Researcher: The target is bacterial thioredoxin: MAEQITDALFDAVVTKSTIPVLVDFWAPWCGPCRALGPTIDELAAEYEGRVRVVKMNVDENMATPAKFMVRSIPTIILFKNGEIVEQLSGAVPKETIAGILEAKALA

The starting minibinder is: DREAIREIEELIDIEELIIYMIEELEEAIESGNGEDEEFLYERLEKLIRRLRRLERKRRKLEEELD

The two are predicted to dock like this:
């Protein structure tokens, strides 16, 4: 189950992480976000210990998504060493996300 | 004042995100079958109030710049 994080926790969990972090920006009223949720949870379990997979509810946490210029949801951002290395918009297939994690997070 | 300008720009970025979310919520309400409708309207009202508060804060900062 992917962890929910907040604006207050972003720096500690994402920016200062020693492993790559995948962040799913979502909202409970967003249909495609809800459809993507199980995929994100599967990835969290499969990559435990290698990639930290977290979710941020933009309806309750607006500073972080605004800072990173998130202008649509769902948006998935891969952070490595505090820097964005990949950004995906829309409810993309699991295999697309997994491919990016293998190529850009773990390689 | 560079700090005030940066704060204004940050508020604009958040306001734009809120405007997007309001539009998406309105679309969700229109396409819903009545399920969770009370929840959607509650979120919409809160977003509109938040947007108005941020606009007022931004306007005050803009007035402090000559």
């Amino acid at each position: 189950m992917a962890e929910q994080i907040t604006d207050a926790l972003f720096d500690a969990v994402v920016t200062k992480s020693t492993i790559p972090v995948l962040v799913d920006f979502w909202a409970p009223w967003c249909g495609p976000c809800r459809a993507l949720g199980p995929t994100i949870d599967e990835l969290a379990a499969e990559y435990e210990g290698r990639v930290r997979v977290v979710k941020m509810n933009v309806d309750e946490n607006m500073a972080t998504p605004a800072k990173f210029m998130v202008r649509s949801i769902p948006t998935i951002i891969l952070f490595k060493n505090g820097e964005i290395v990949e950004q995906l918009s829309g409810a993309v297939p699991k295999e697309t996300i997994a491919g990016i994690l293998e190529a850009k997070a773990l390689a | 004042d560079r700090e005030a300008i940066r704060e204004i720009e940050e508020l604009i970025d958040i306001e734009e995100l809120i405007i997007y979310m309001i539009e998406e919520l309105e679309e969700a309400i229109e396409s819903g079958n009545g399920e969770d409708e009370e929840f959607l309207y509650e979120r919409l009202e809160k977003l509109i109030r938040r947007l108005r508060r941020l606009e007022r804060k931004r306007r005050k900062l803009e007035e402090e710049l000559d």

How does it sit?

Modeller: Structures and outcomes here are computed, so real binding may differ. Two binder helices lie against the target. On the first, Ile14, Leu17, Ile18 and Met21 cover the target's Met62, while Asp13 and Glu16 form salt bridges with its Arg71. The binder's Met21, Glu24 and Leu25, with Leu40 and Arg43 from the second helix, surround the target's Trp29.

Researcher: The first step is L17F/R43H. Leu17 rests on the target's Met62 and Pro65; Arg43 touches its Trp29 and pairs with its Asp59. Better, worse or a tie?

Modeller: Better, by prediction, so this becomes the working design. Phe17 keeps both contacts and adds the target's Val58, Ala66 and Val70. His43 stays against Trp29 and hydrogen-bonds to Asp59. The binder's Met21 gains the target's Ser72 and Ile73, though its Tyr20 loses them. The larger ring plausibly fills a hydrophobic patch, but the two replacements cannot be credited separately.

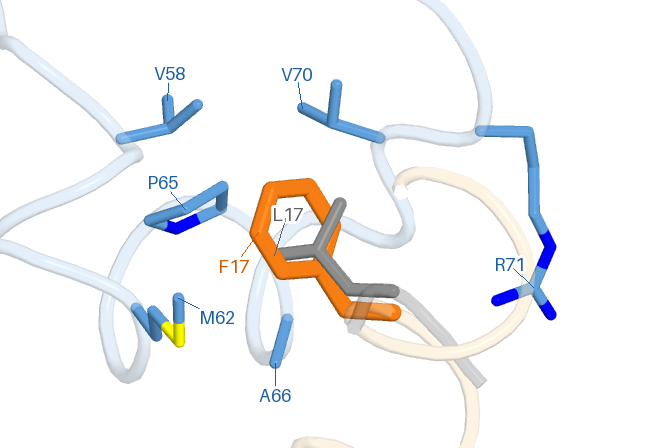
L17F beside the target's Val58, Met62, Pro65, Ala66 and Val70, with the old side chain gray, the new orange and target residues blue. Only one of the repeated predictions is pictured each time, with dashes for its possible hydrogen bonds; the text goes by what most predictions agree on, which may be fewer bonds.

Researcher: Leu47, on the second helix, grazes the target's Asp59 and Met62. How does L47K affect the bound state?

Modeller: It is predicted to be strongly destabilised. No reliable pose emerges, so contacts cannot explain it. Lysine may suit this spot between the binder's helix and the target less well than hydrophobic leucine.

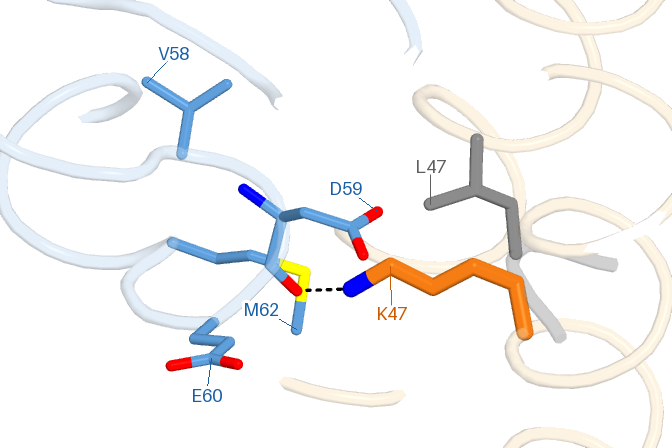
L47K near the target's Asp59 and Met62.

Researcher: Ile14 lies against the target's Ala63 and Ala66. Could I14T weaken the interaction?

Modeller: Yes, the predicted weakening is large. Thr14 touches the target's Met62 instead, and the binder's Met21 slips off Ser72 and Ile73. A smaller, polar side chain probably covers the two alanines poorly.

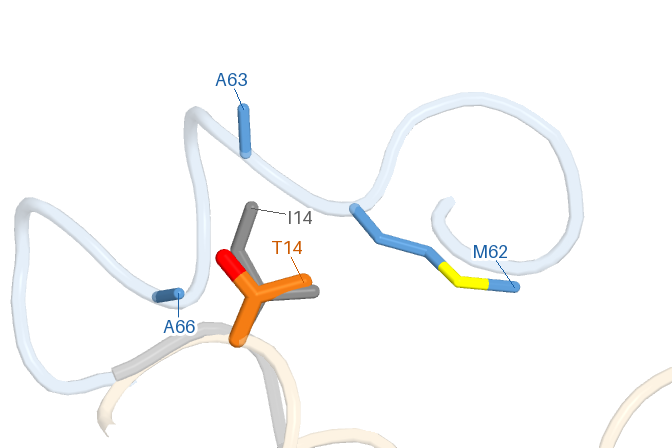
I14T with the target's Met62, Ala63 and Ala66.

Researcher: Glu24 touches the target's Trp29 and Ser72 and hydrogen-bonds to its Ile73 backbone. Does E24Q increase binding, decrease it or leave it unchanged?

Modeller: Predicted binding increases, and Gln24 joins the working design. It keeps those contacts and also packs against Ile73. A neutral amide is probably easier to bury there than a carboxylate.

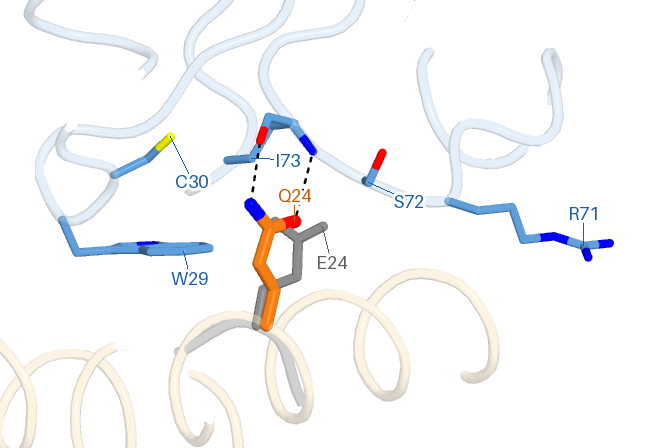
E24Q with the target's Trp29, Ser72 and Ile73.

Researcher: Glu16 now has no lasting target contact, and Asp36, in the binder's loop, brushes the target's Arg34. Does E16D/D36R make a better binder?

Modeller: No, a far worse one in the prediction, with no dependable pose. Arg36 could repel Arg34, but this pair cannot show which replacement is responsible.

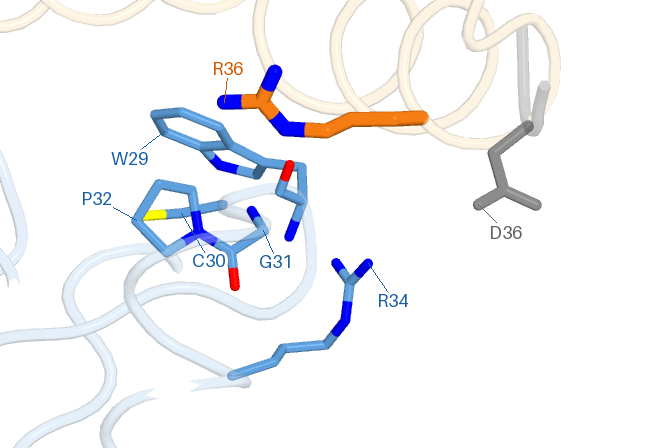
D36R, overlaid on the earlier pose, near the target's Trp29 and Arg34.

Researcher: Would D36R/L47K hold more firmly, changing the light contacts with the target's Arg34, Asp59 and Met62 together?

Modeller: No, much less firmly, according to the model, which cannot place the binder with confidence. L47K is already damaging alone, so this says little about Arg36.

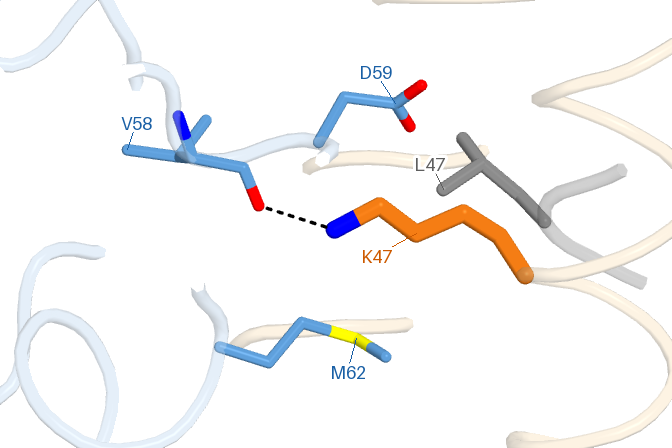
L47K beside the target's Val58, Asp59 and Met62.

Researcher: And D36R alone, replacing the aspartate by the target's Arg34: better, worse or tied?

Modeller: Predicted to be far worse, again without a convincing pose. This replacement is therefore enough by itself. Putting a positive charge where a negative one faced an arginine is a plausible cause.

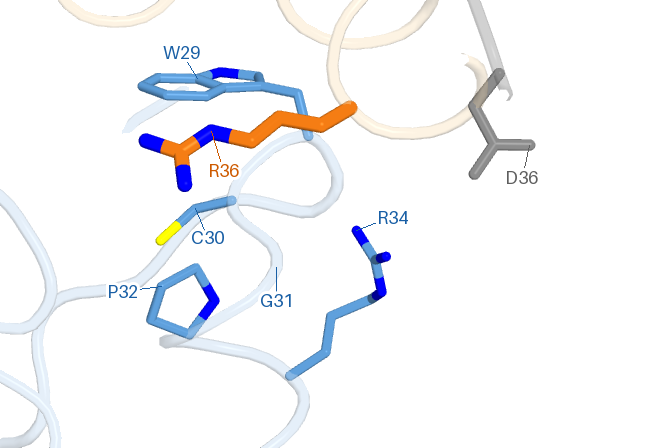
D36R on the earlier pose, with the target's Pro32 and Arg34.

Researcher: D36R/E42R changes that same neighbour of Arg34 plus Glu42, a second-helix residue with no stable target contact. What happens to the bound state?

Modeller: The model expects severe destabilisation and finds no clear arrangement. D36R could account for that, leaving the effect of Arg42 unknown.

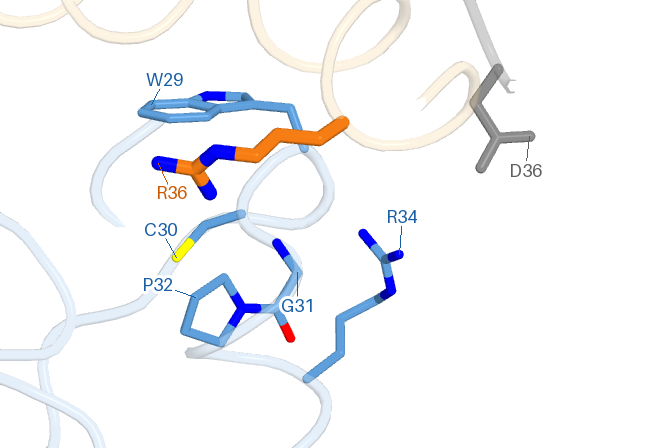
D36R superimposed on the earlier pose, near the target's Gly31 and Arg34.

Researcher: With Gln24 now present, could L47K weaken binding? The leucine still just reaches the target's Asp59 and Met62.

Modeller: Yes, predicted binding drops sharply and the pose is uncertain. Gln24 does not appear to compensate for losing the leucine.

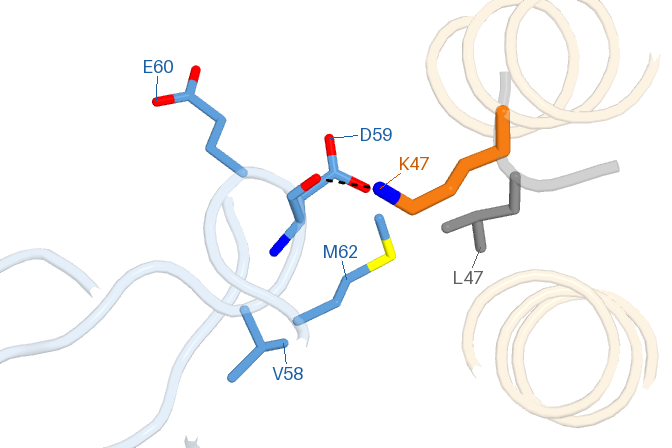
L47K with the target's Asp59, Glu60 and Met62.

Researcher: Classify D36R/L51Y. Asp36 skims the target's Arg34, while Leu51, on the second helix, makes no consistent target contact.

Modeller: Expected binding is greatly decreased, with no trustworthy pose. Arg36 is the likely culprit and hides whatever Tyr51 does.

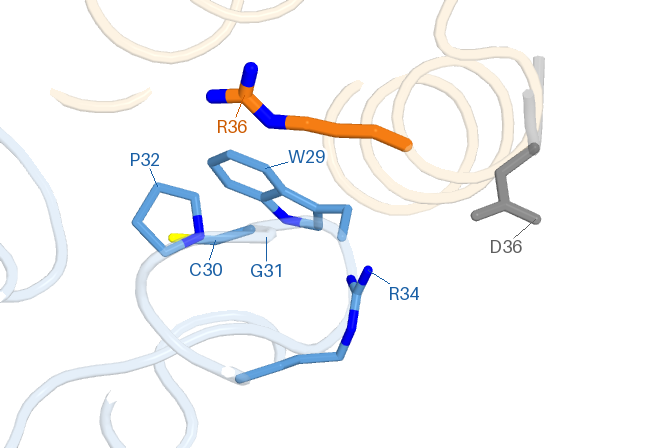
D36R placed on the earlier pose, beside the target's Cys30 and Arg34.

Researcher: Does D1S/L54A improve the binder? Neither Asp1, at the chain's start, nor Leu54, on the second helix, steadily touches the target.

Modeller: No, the prediction is about the same, and neither is kept. Both new residues stay off the target, which probably explains the tolerance. The binder's Asp13 picks up the target's Ala66 without evident benefit.

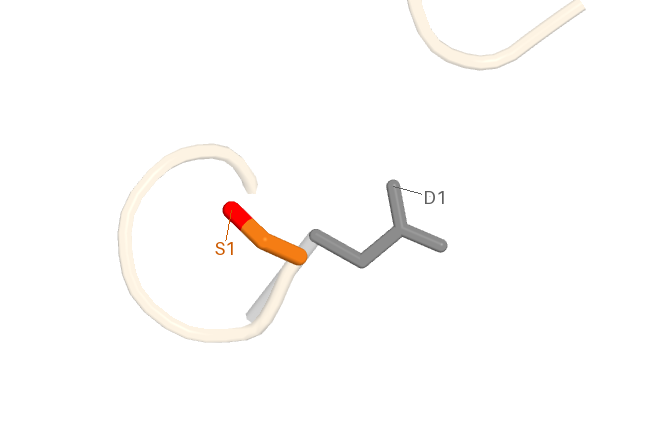
D1S, with no target residue close enough to draw.

Researcher: Asn33, in the binder's loop, has no regular target contact. Would N33G give a firmer hold?

Modeller: No, the modelled hold is about as firm as before, so Asn33 stays. Gly33 makes no contact either, although the binder's Ile14 regains the target's Met62. The loop seems to tolerate added flexibility here.

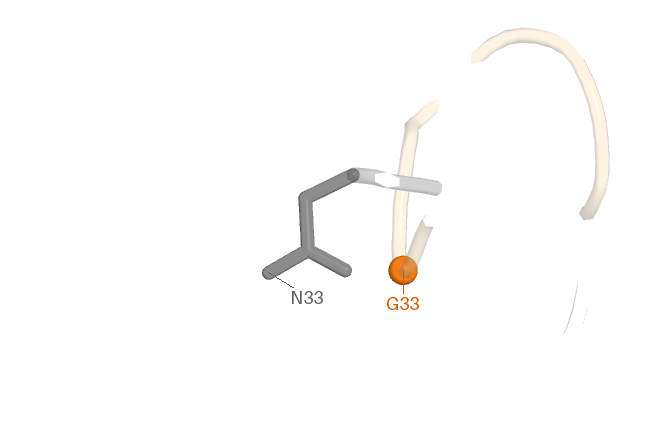
N33G, with no target residue in drawing range.

Researcher: Phe17 covers the target's Val58, Met62, Pro65, Ala66 and Val70, and Leu25 leans on its Trp29. Is F17Y/L25Y better, worse or level?

Modeller: Far worse, as computed, with no well-defined pose. Tyr17 might push a hydroxyl into a hydrophobic patch, or Tyr25 might crowd Trp29. This step cannot distinguish them.

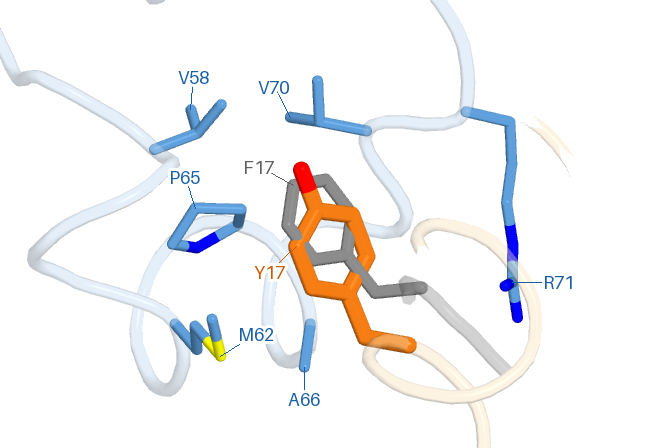
F17Y among the target's Val58, Met62, Pro65, Ala66 and Val70.

Researcher: Phe39, on the second helix, sits on the target's Pro28 and Trp29; Leu47 lightly meets its Asp59 and Met62. What does F39D/L47K do to the complex?

Modeller: It is heavily destabilised in the prediction. Asp39 loses the phenylalanine's contacts. Lys47 touches Met62 and forms a salt bridge and a backbone hydrogen bond with Asp59, so attractive new contacts need not mean a better design. Lost aromatic packing may contribute, but L47K is harmful without it.

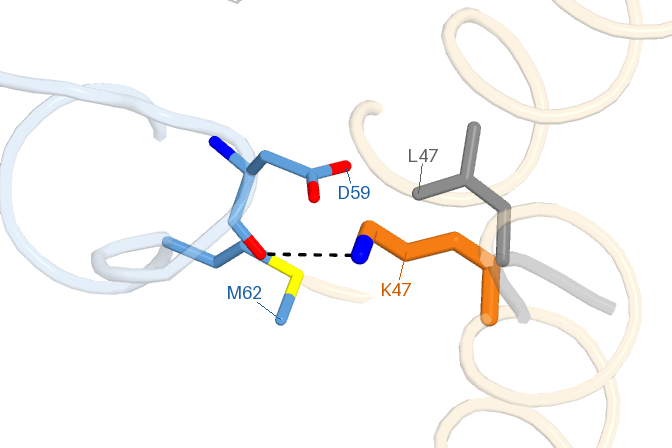
L47K against the target's Asp59 and Met62.

Researcher: Ile12 is on the first helix, without persistent target contact. Could I12K weaken things?

Modeller: Unlikely; predicted binding stays similar, and the working design is unchanged. Lys12 also stays clear of the target, presumably with its charge in solvent.

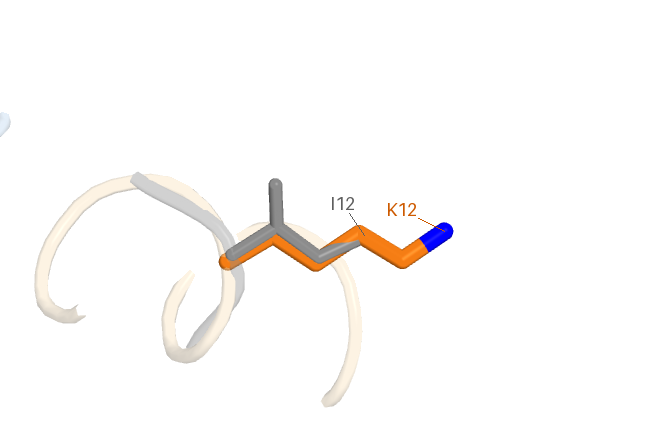
I12K, with no target residue near enough to show.

Researcher: How would you classify E16D alone, given that Glu16 has no steady partner on the target?

Modeller: Essentially unchanged in predicted binding, and not adopted. Asp16 keeps the charge and likewise finds no partner. That supports blaming D36R for the earlier E16D/D36R result.

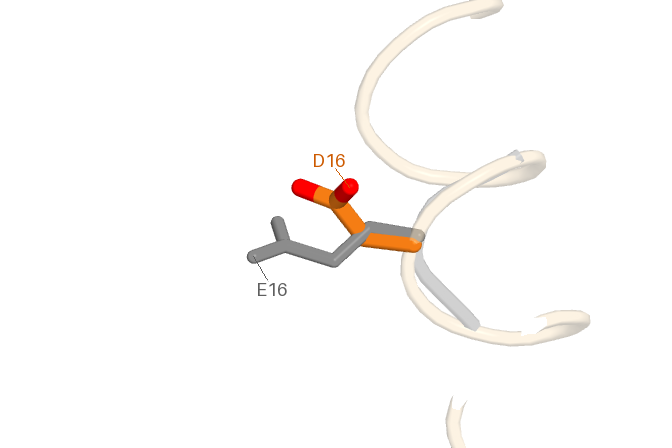
E16D, with no target residue close enough to appear.

Researcher: Tyr20, on the first helix, rests against the target's Arg71. Does Y20A make a better binder?

Modeller: No, it is predicted to be much the same, so Tyr20 remains. Ala20 still touches Arg71, and the binder's Asp13 gains the target's Ala66. The ring appears dispensable in this design.

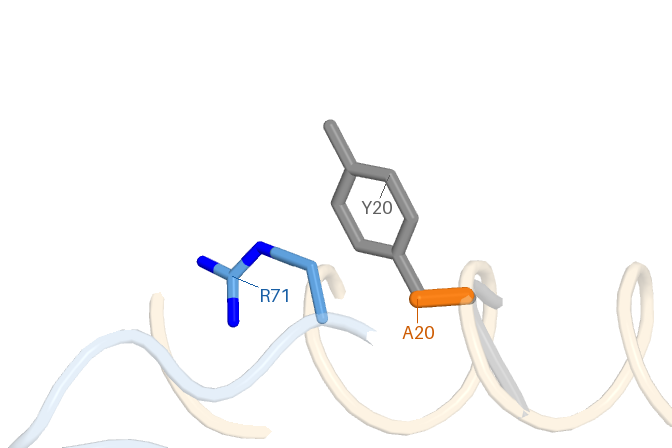
Y20A next to the target's Arg71.

Researcher: Would E16D/L47K grip more tightly? Glu16 lacks a steady contact, and Leu47 only grazes the target's Asp59 and Met62.

Modeller: No, the expected grip is far looser, and the pose is unresolved. With E16D neutral alone, Lys47 is the probable cause.

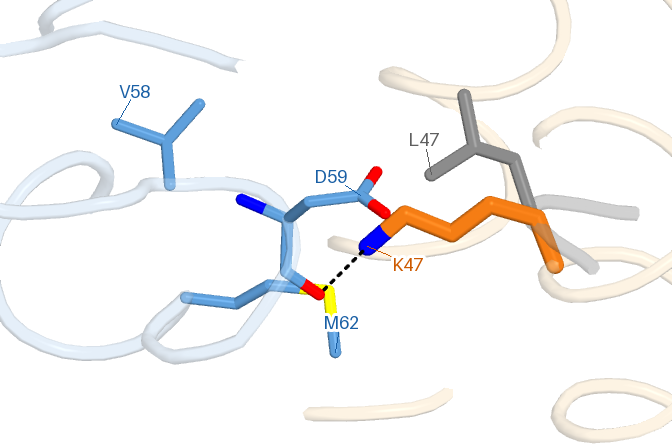
L47K near the target's Val58, Asp59 and Met62.

Researcher: His43 touches the target's Trp29 and hydrogen-bonds to its Asp59. Is H43M better, worse or a tie?

Modeller: A predicted tie, so His43 stays. Met43 keeps the Trp29 contact but loses the hydrogen bond, suggesting that bond is not essential.

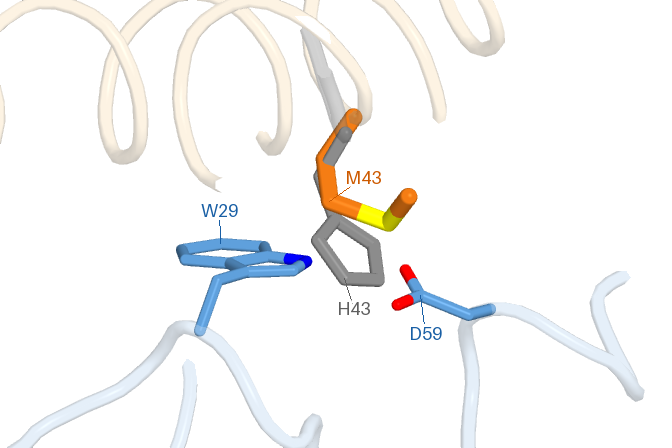
H43M with the target's Trp29 and Asp59.

Researcher: Which design comes out best overall?

Modeller: The one carrying L17F/E24Q/R43H, predicted to be far better than the start, with a confidently modelled interface: DREAIREIEELIDIEEFIIYMIEQLEEAIESGNGEDEEFLYEHLEKLIRRLRRLERKRRKLEEELD

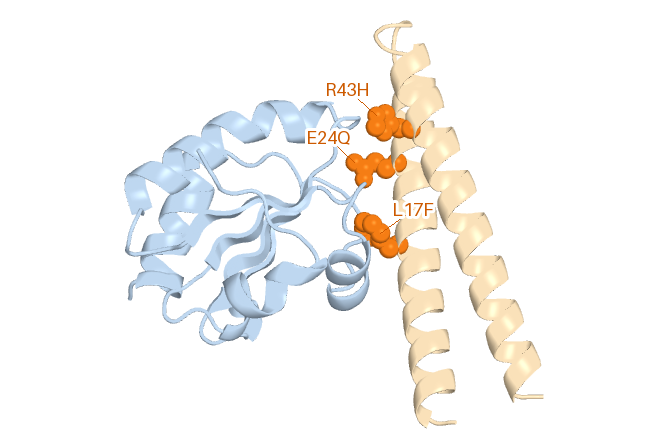
The final complex, with the target pale blue, the binder pale orange and side chains differing from the start as orange spheres.

Researcher: What does this target want from a binder?

Modeller: The predictions favor hydrophobic cover over two areas. Around the target's Met62, Ala63 and Ala66, that means Ile14, Phe17 and Ile18, with Arg50 also touching Met62. Around its Trp29, it means Met21, Leu25, Phe39 and Leu40, plus histidine or methionine at binder position 43. At 24, they favor neutral glutamine, which reaches the target's Ile73 backbone.

Binder positions 1, 12, 16, 20, 33 and 54 tolerate the replacements tried. The predictions argue against threonine at 14, tyrosines at 17 and 25 together, arginine at 36 and lysine at 47. Those last two positions hardly touch the target, yet a positive charge at either carries a large predicted cost.